Swaps in a minibinder against a 23S rRNA methyltransferase

The target is 23S rRNA (uridine(2479)-2'-O)-methyltransferase from Lentisphaerota.

Target sequence: MLSGRLRKWMALLDNRHARKKSGLVLAEGLRCCQEAIVRRPDWLEAVLMTSDFAASSANVEILAKLSEYGLEPVILAEREFSRLNETEHPQGIMAVLRRPEWTLPTSLPEPFALILDQVAEPGNLGTILRTAWAVGLPSVWLVKGGADPYAPKVIRAGMGAQFALELAWFPDLAAAAQCLLELGGNRLWCAMPQAELSLYDERFSLAGGGLVIGNEARGVSAPELGTAVTIPMPGEAESLNAAQAATVFLCDYCLRRRK

Starting binder: GLKVESPGDPETRIKIFTKNIADYKKALEENPNNMEPFLAPLKLMYRLIKQIVKEFKKQGEPEKYIKKLEKLADKVQALIDIVEAALAQ

All structures and outcomes here are computed predictions, and none has been tested by experiment.

The first mutant is p.Asp23Gln, in binder helix 1, where the aspartate only grazes target Ser57. The swap leaves the binder's predicted hold tighter than that of the starting design, and this mutant becomes the running best. Gln23 is just as peripheral, but elsewhere binder Lys3 gains a backbone hydrogen bond with target Ile75, binder Val4 settles against the same residue, and binder Arg13 forms a salt bridge with target Glu78. Any benefit seems indirect.

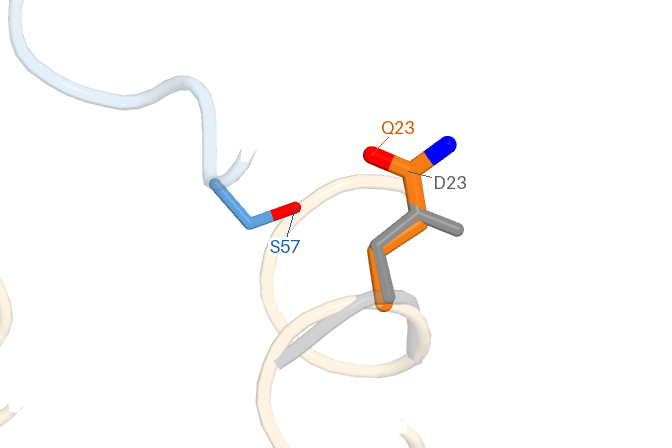
The p.Asp23Gln swap beside target Ser57, with the old side chain gray, the new one orange and the target blue. Dashes in these pictures mark polar contacts in a single prediction; some don't hold up in repeat predictions, and the text doesn't count them.

Next is p.Glu5Asp + p.Arg13Trp + p.Phe17Tyr + p.Pro37Tyr. Binder Glu5 rests on target Leu76, Arg13 bonds to target Ser51, Asp52 and Glu78, Phe17 covers target Ala55, and Pro37 skims target Val60 and Ala64. The set is worth a look because it greatly impairs predicted binding. Tyr17 and Tyr37 keep similar contacts, but Trp13 merely leans on target Ser51, and Asp5 sits near the like charge of target Glu80. Lost salt bridges and repulsion may both contribute.

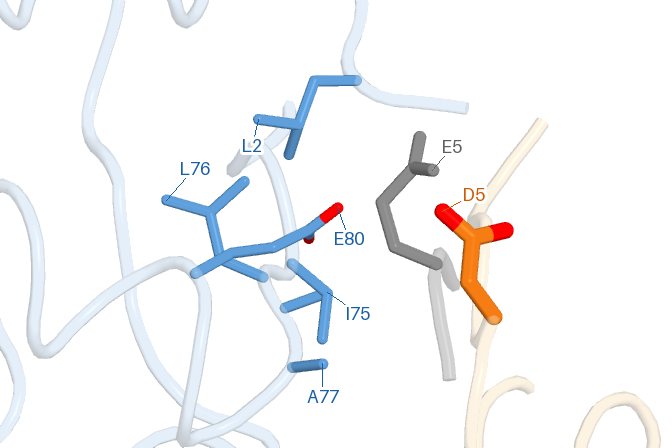
The p.Glu5Asp swap near target Leu76 and Glu80.

In p.Leu2Lys + p.Gln23Ser + p.Arg47Lys + p.Leu48Lys, both original leucines touch target Ile75, Leu48 also meets target Ser51, Gln23 grazes target Ser57, and Arg47 pairs with target Glu72. Set against the running best, this is a far weaker predicted binder. No reliable pose emerges, though putting charges in place of nonpolar contacts is a plausible cost.

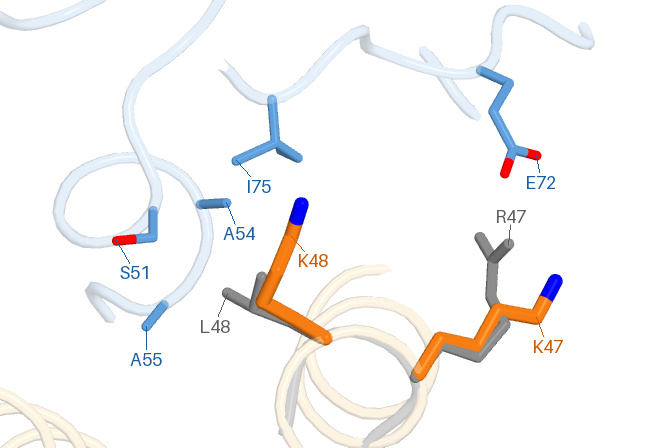
The p.Arg47Lys + p.Leu48Lys swaps laid onto the earlier pose, near target Ser51, Glu72 and Ile75.

The p.Val4Tyr mutant changes a valine in the binder's N-terminal loop that lies against target Ile75. We'd expect binding to be weaker than the running best's. Tyr4 finds no lasting partner and the pose shifts, bringing binder Leu44 and Leu48 onto target Ala54. The backbone bond to target Ile75, the bridge to target Glu78 and binder Ile16's contact with target Asp52 disappear, suggesting that tyrosine unseats the loop.

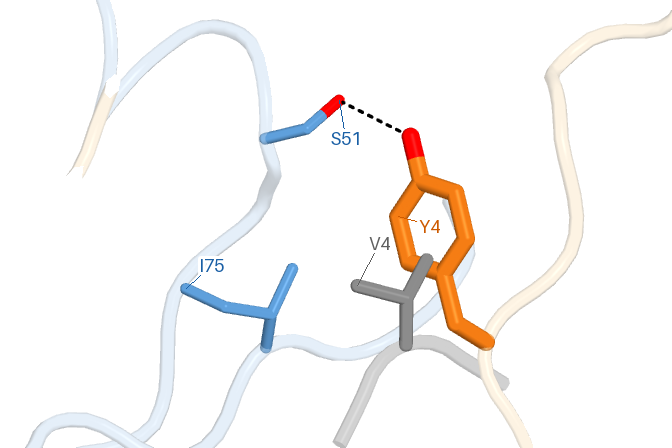
The p.Val4Tyr swap with target Ser51 and Ile75.

In p.Ile16Ser + p.Tyr24Ser + p.Pro37Arg + p.Leu48Ala, binder Ile16 starts against target Asp52, Tyr24 across target Ser56, Ser57 and Val60, Pro37 near target Val60 and Ala64, and Leu48 on target Ser51 and Ile75. Our model suggests that these swaps leave recognition about unchanged, and they are not kept. The smaller side chains give up packing, but in a shifted pose Arg37 pairs with target Glu61 and binder Asn20 bonds to the backbone of target Ser57. Gains may offset losses.

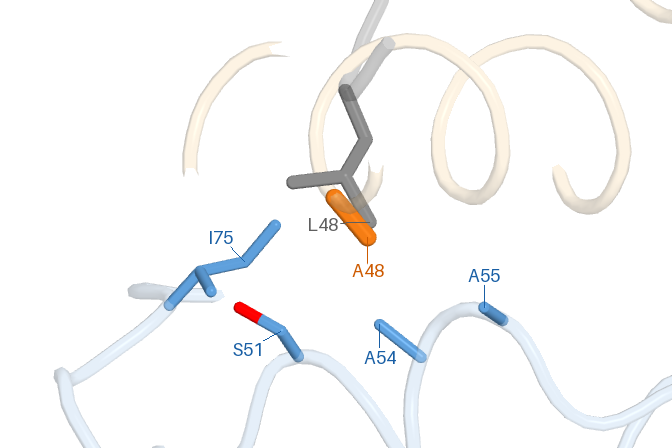
The p.Leu48Ala swap near target Ser51 and Ile75.

The p.Leu2Glu + p.Tyr24His + p.Ala40Arg + p.Met45Gln mutant alters binder Leu2 on target Ile75, Tyr24 on target Ser56, Ser57 and Val60, Ala40 at the edge of target Ser67, and Met45 on target Ala55. It leaves the modelled hold much looser than the running best's. The binder cannot be placed with confidence, perhaps because several packing residues become more polar at once.

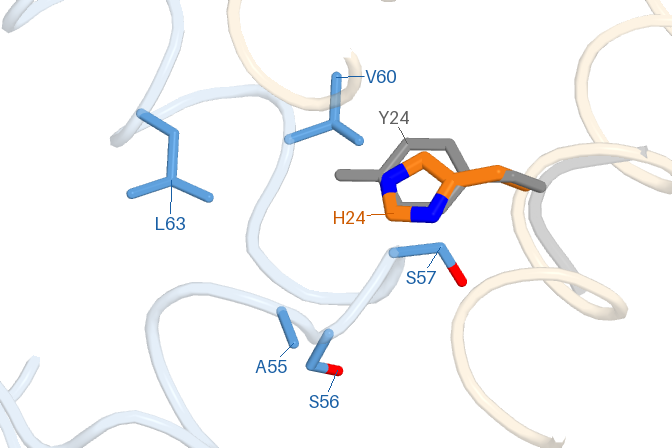
The p.Tyr24His swap laid onto the earlier pose, near target Ser56, Ser57 and Val60.

In p.Ser6Ala + p.Tyr24Trp + p.Phe38Met + p.Ala40Glu, the original aromatics share target Val60, while Ser6 and Ala40 brush target Ala77 and Ser67. This mutant is notable because predicted binding hardly moves, and it is not kept. The pose is different, with Ala6 on target Pro171, Trp24 near target Leu181, Glu40 paired with target Arg187, and Met38 free. It therefore says little about fit at the original site.

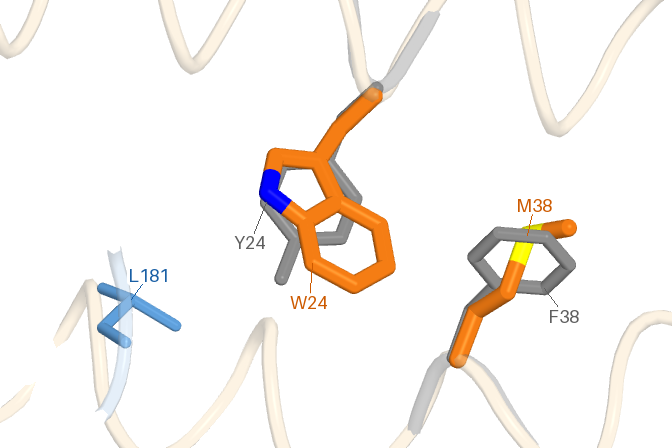
The p.Tyr24Trp + p.Phe38Met swaps with target Leu181, the old binder laid onto the new pose.

The p.Phe38Trp + p.Pro41Asp mutant changes binder helix 2, where both old residues touch target Val60 and the proline also meets target Leu63 and Ala64. Against the running best, it is predicted to be a much weaker binder. There is no trustworthy pose. A carboxylate probably suits this nonpolar patch poorly, although the larger ring could also interfere.

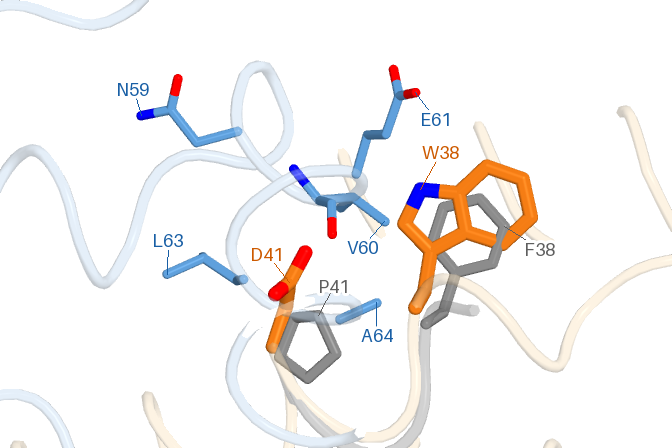
The p.Phe38Trp + p.Pro41Asp swaps laid onto the earlier pose, near target Val60, Leu63 and Ala64.

In p.Leu2Met + p.Glu5Arg, the old loop residues lie on target Ile75 and Leu76, respectively. We'd expect weaker binding than the running best's. Neither replacement keeps a steady contact, binder Lys3 and Val4 release target Ile75, and the bridge to target Glu78 goes. Either swap could be loosening the loop.

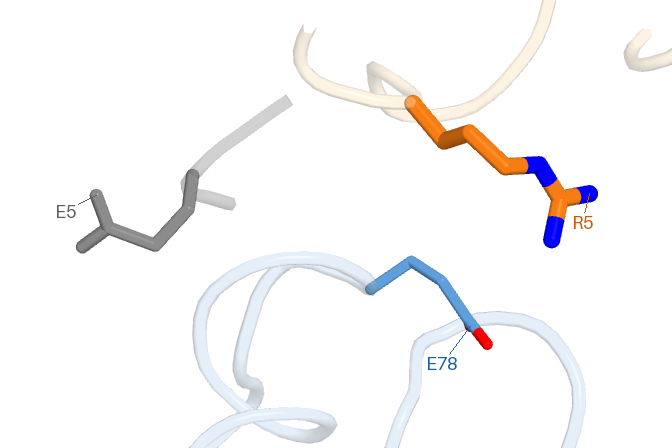
The p.Glu5Arg swap with target Glu78, the old binder laid onto the new pose.

Next comes p.Lys3Arg + p.Glu5Val + p.Ser6Glu + p.Leu48Phe. The original loop residues run along target Ile75, Leu76 and Ala77, and binder Leu48 meets target Ser51 and Ile75. Our model suggests that the combination severely hinders recognition. Without a dependable pose, contacts cannot explain why.

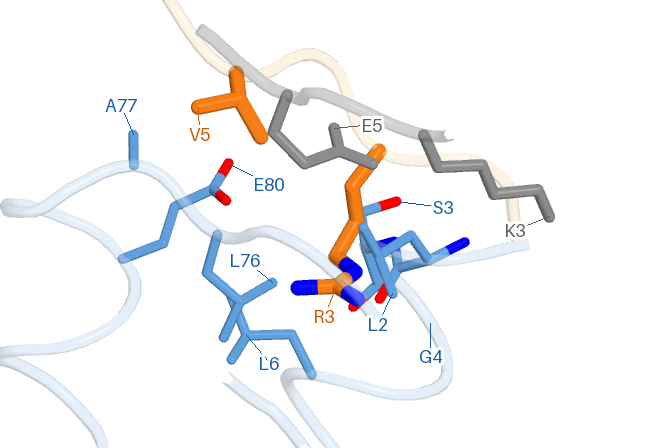
The p.Lys3Arg + p.Glu5Val swaps laid onto the earlier pose, near target Leu76, Ala77 and Glu80.

The single swap p.Glu5Gln removes the charge from the side chain resting on target Leu76. It leaves the predicted hold looser than the running best's. Gln5 only brushes target Glu80, binder Lys3 and Val4 again leave target Ile75, and the bridge to target Glu78 is lost. Glutamate may help position the loop, though the contacts do not show why its charge would matter.

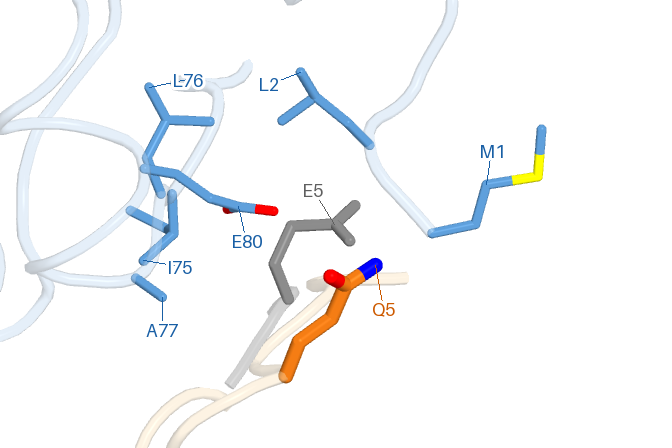
The p.Glu5Gln swap near target Ile75, Leu76 and Glu80.

In p.Val4Phe + p.Leu44Met, the valine starts on target Ile75 and the helix 2 leucine on target Pro73. The pair deserves a look because it sharply impairs computed binding. Both keep their partners, with Phe4 adding target Ser51 and Met44 adding target Ala54, but binder Arg13 loses target Glu78 and binder Pro41 loses target Ala64. The new packing may disturb the fit nearby.

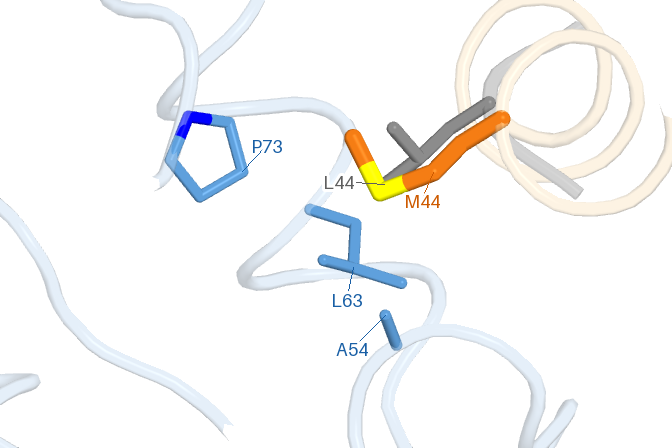
The p.Leu44Met swap of this pair, among target Ala54, Leu63 and Pro73.

Now p.Leu44Met alone replaces the leucine on target Pro73. Set against the running best, it is a weaker predicted binder. Met44 touches target Leu63 as well as Pro73, so leucine's branched shape may matter more than extra reach. The steeper drop in the preceding pair suggests that p.Val4Phe adds a cost there.

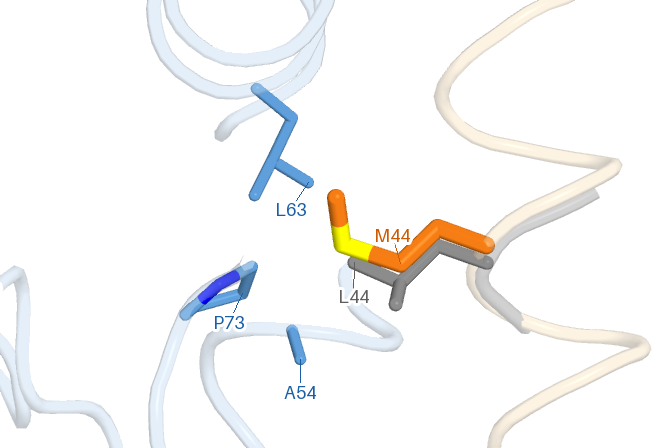
The lone p.Leu44Met swap among target Ala54, Leu63 and Pro73.

The p.Ala40Phe + p.Leu44Phe mutant puts rings where alanine grazes target Ser67 and leucine meets target Pro73. We'd expect binding far weaker than the running best's. No convincing pose is found, possibly because the rings crowd helix 2 away from the target.

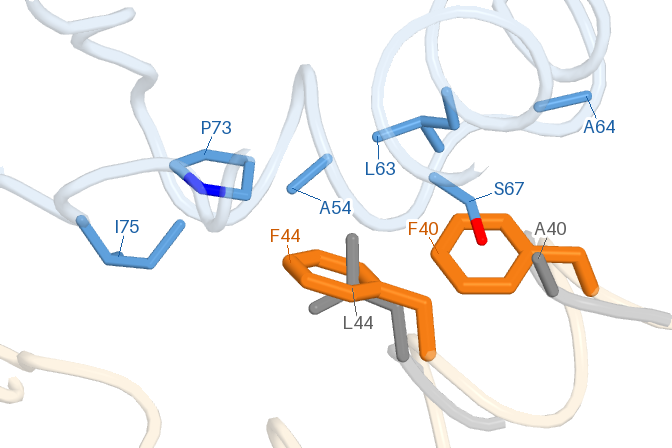
The p.Ala40Phe + p.Leu44Phe swaps near target Leu63, Ser67 and Pro73.

In p.Ser6Thr + p.Met45Phe, the loop serine skims target Ala77 and the helix 2 methionine covers target Ala55. Our model suggests that the pair enhances recognition, and it becomes the running best. Both new residues keep those contacts, while the backbone bond to target Ile75 and the bridge to target Glu78 vanish, so neither appears essential. A rigid ring may cover the small alanine better, but its effect cannot be separated from threonine's.

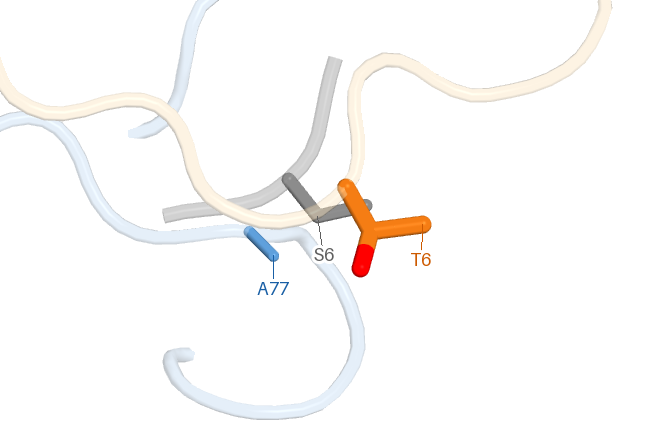
The p.Ser6Thr swap beside target Ala77.

The p.Leu44Lys mutant places a charge where leucine rests on target Pro73. It leaves the predicted hold far looser than the running best's, with no reliable pose. Burying a charge is probably costly, and together with the methionine and phenylalanine mutants this points to a need for a compact, branched, nonpolar side chain.

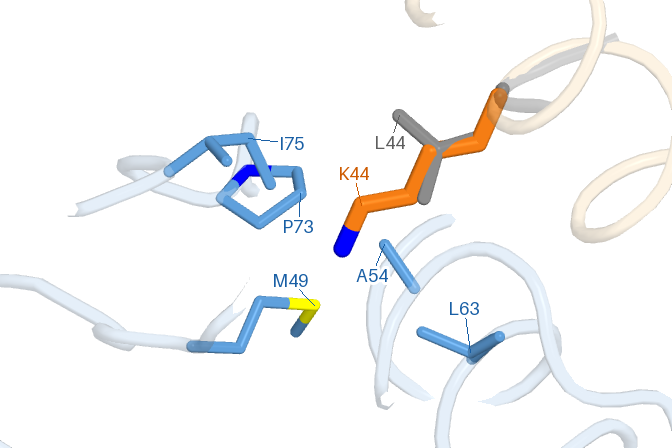
The p.Leu44Lys swap laid onto the earlier pose, near target Ala54, Leu63 and Pro73.

In p.Pro7Gln + p.Gly8Glu + p.Gln23Asp + p.Lys75Gln, binder loop residues Pro7 and Gly8 and helix 3 residue Lys75 have no steady partner, while Gln23 grazes target Ser57. The set is worth a look because it improves predicted binding, and it is kept. Gln7 just reaches target Arg79, Asp23 grazes target Ser57, and Glu8 and Gln75 stay free. These contacts do not explain the gain.

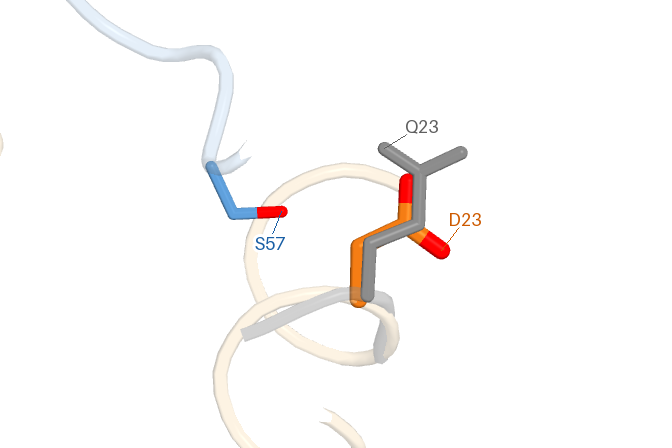
The p.Gln23Asp swap beside target Ser57.

This last mutant is the overall best, with a confidently modelled interface and far better predicted binding than the start. Binder position 23 is aspartate again, leaving p.Ser6Thr + p.Pro7Gln + p.Gly8Glu + p.Met45Phe + p.Lys75Gln.

Final binder: GLKVETQEDPETRIKIFTKNIADYKKALEENPNNMEPFLAPLKLFYRLIKQIVKEFKKQGEPEKYIKKLEKLADQVQALIDIVEAALAQ

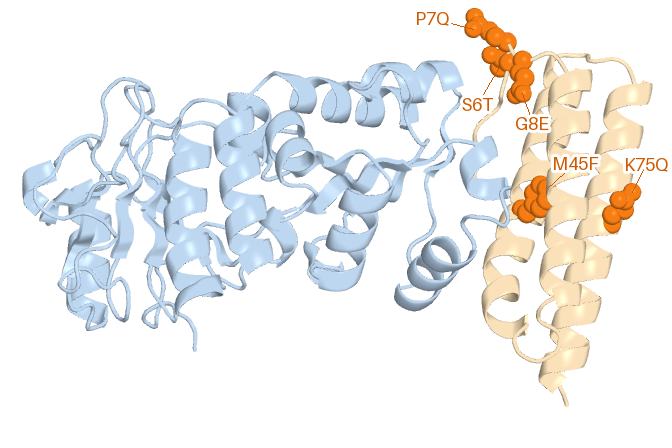
The final complex, with the target pale blue, the binder pale orange and side chains that differ from the start as orange spheres.

The predictions favor a largely nonpolar face on binder helices 1 and 2, flanked by salt bridges from Arg13 to target Asp52 and from Arg47 to target Glu72. Binder Phe17 and Phe45, with Asn20, cover target Ala55, while the aromatic binder residues Tyr24 and Phe38 share target Val60. Compact nonpolar side chains complete the face: Pro41 on target Val60, Leu63 and Ala64, Leu44 on target Pro73, and Leu48 on target Ser51. Single swaps support keeping binder Val4, Glu5 and Leu44, whereas the other preferences rest on modelled contacts and combined swaps. The predictions disfavor charges at binder positions 41, 44 and 48, aromatics at position 4, and longer or bulkier replacements for Leu44, even when they touch more of the target.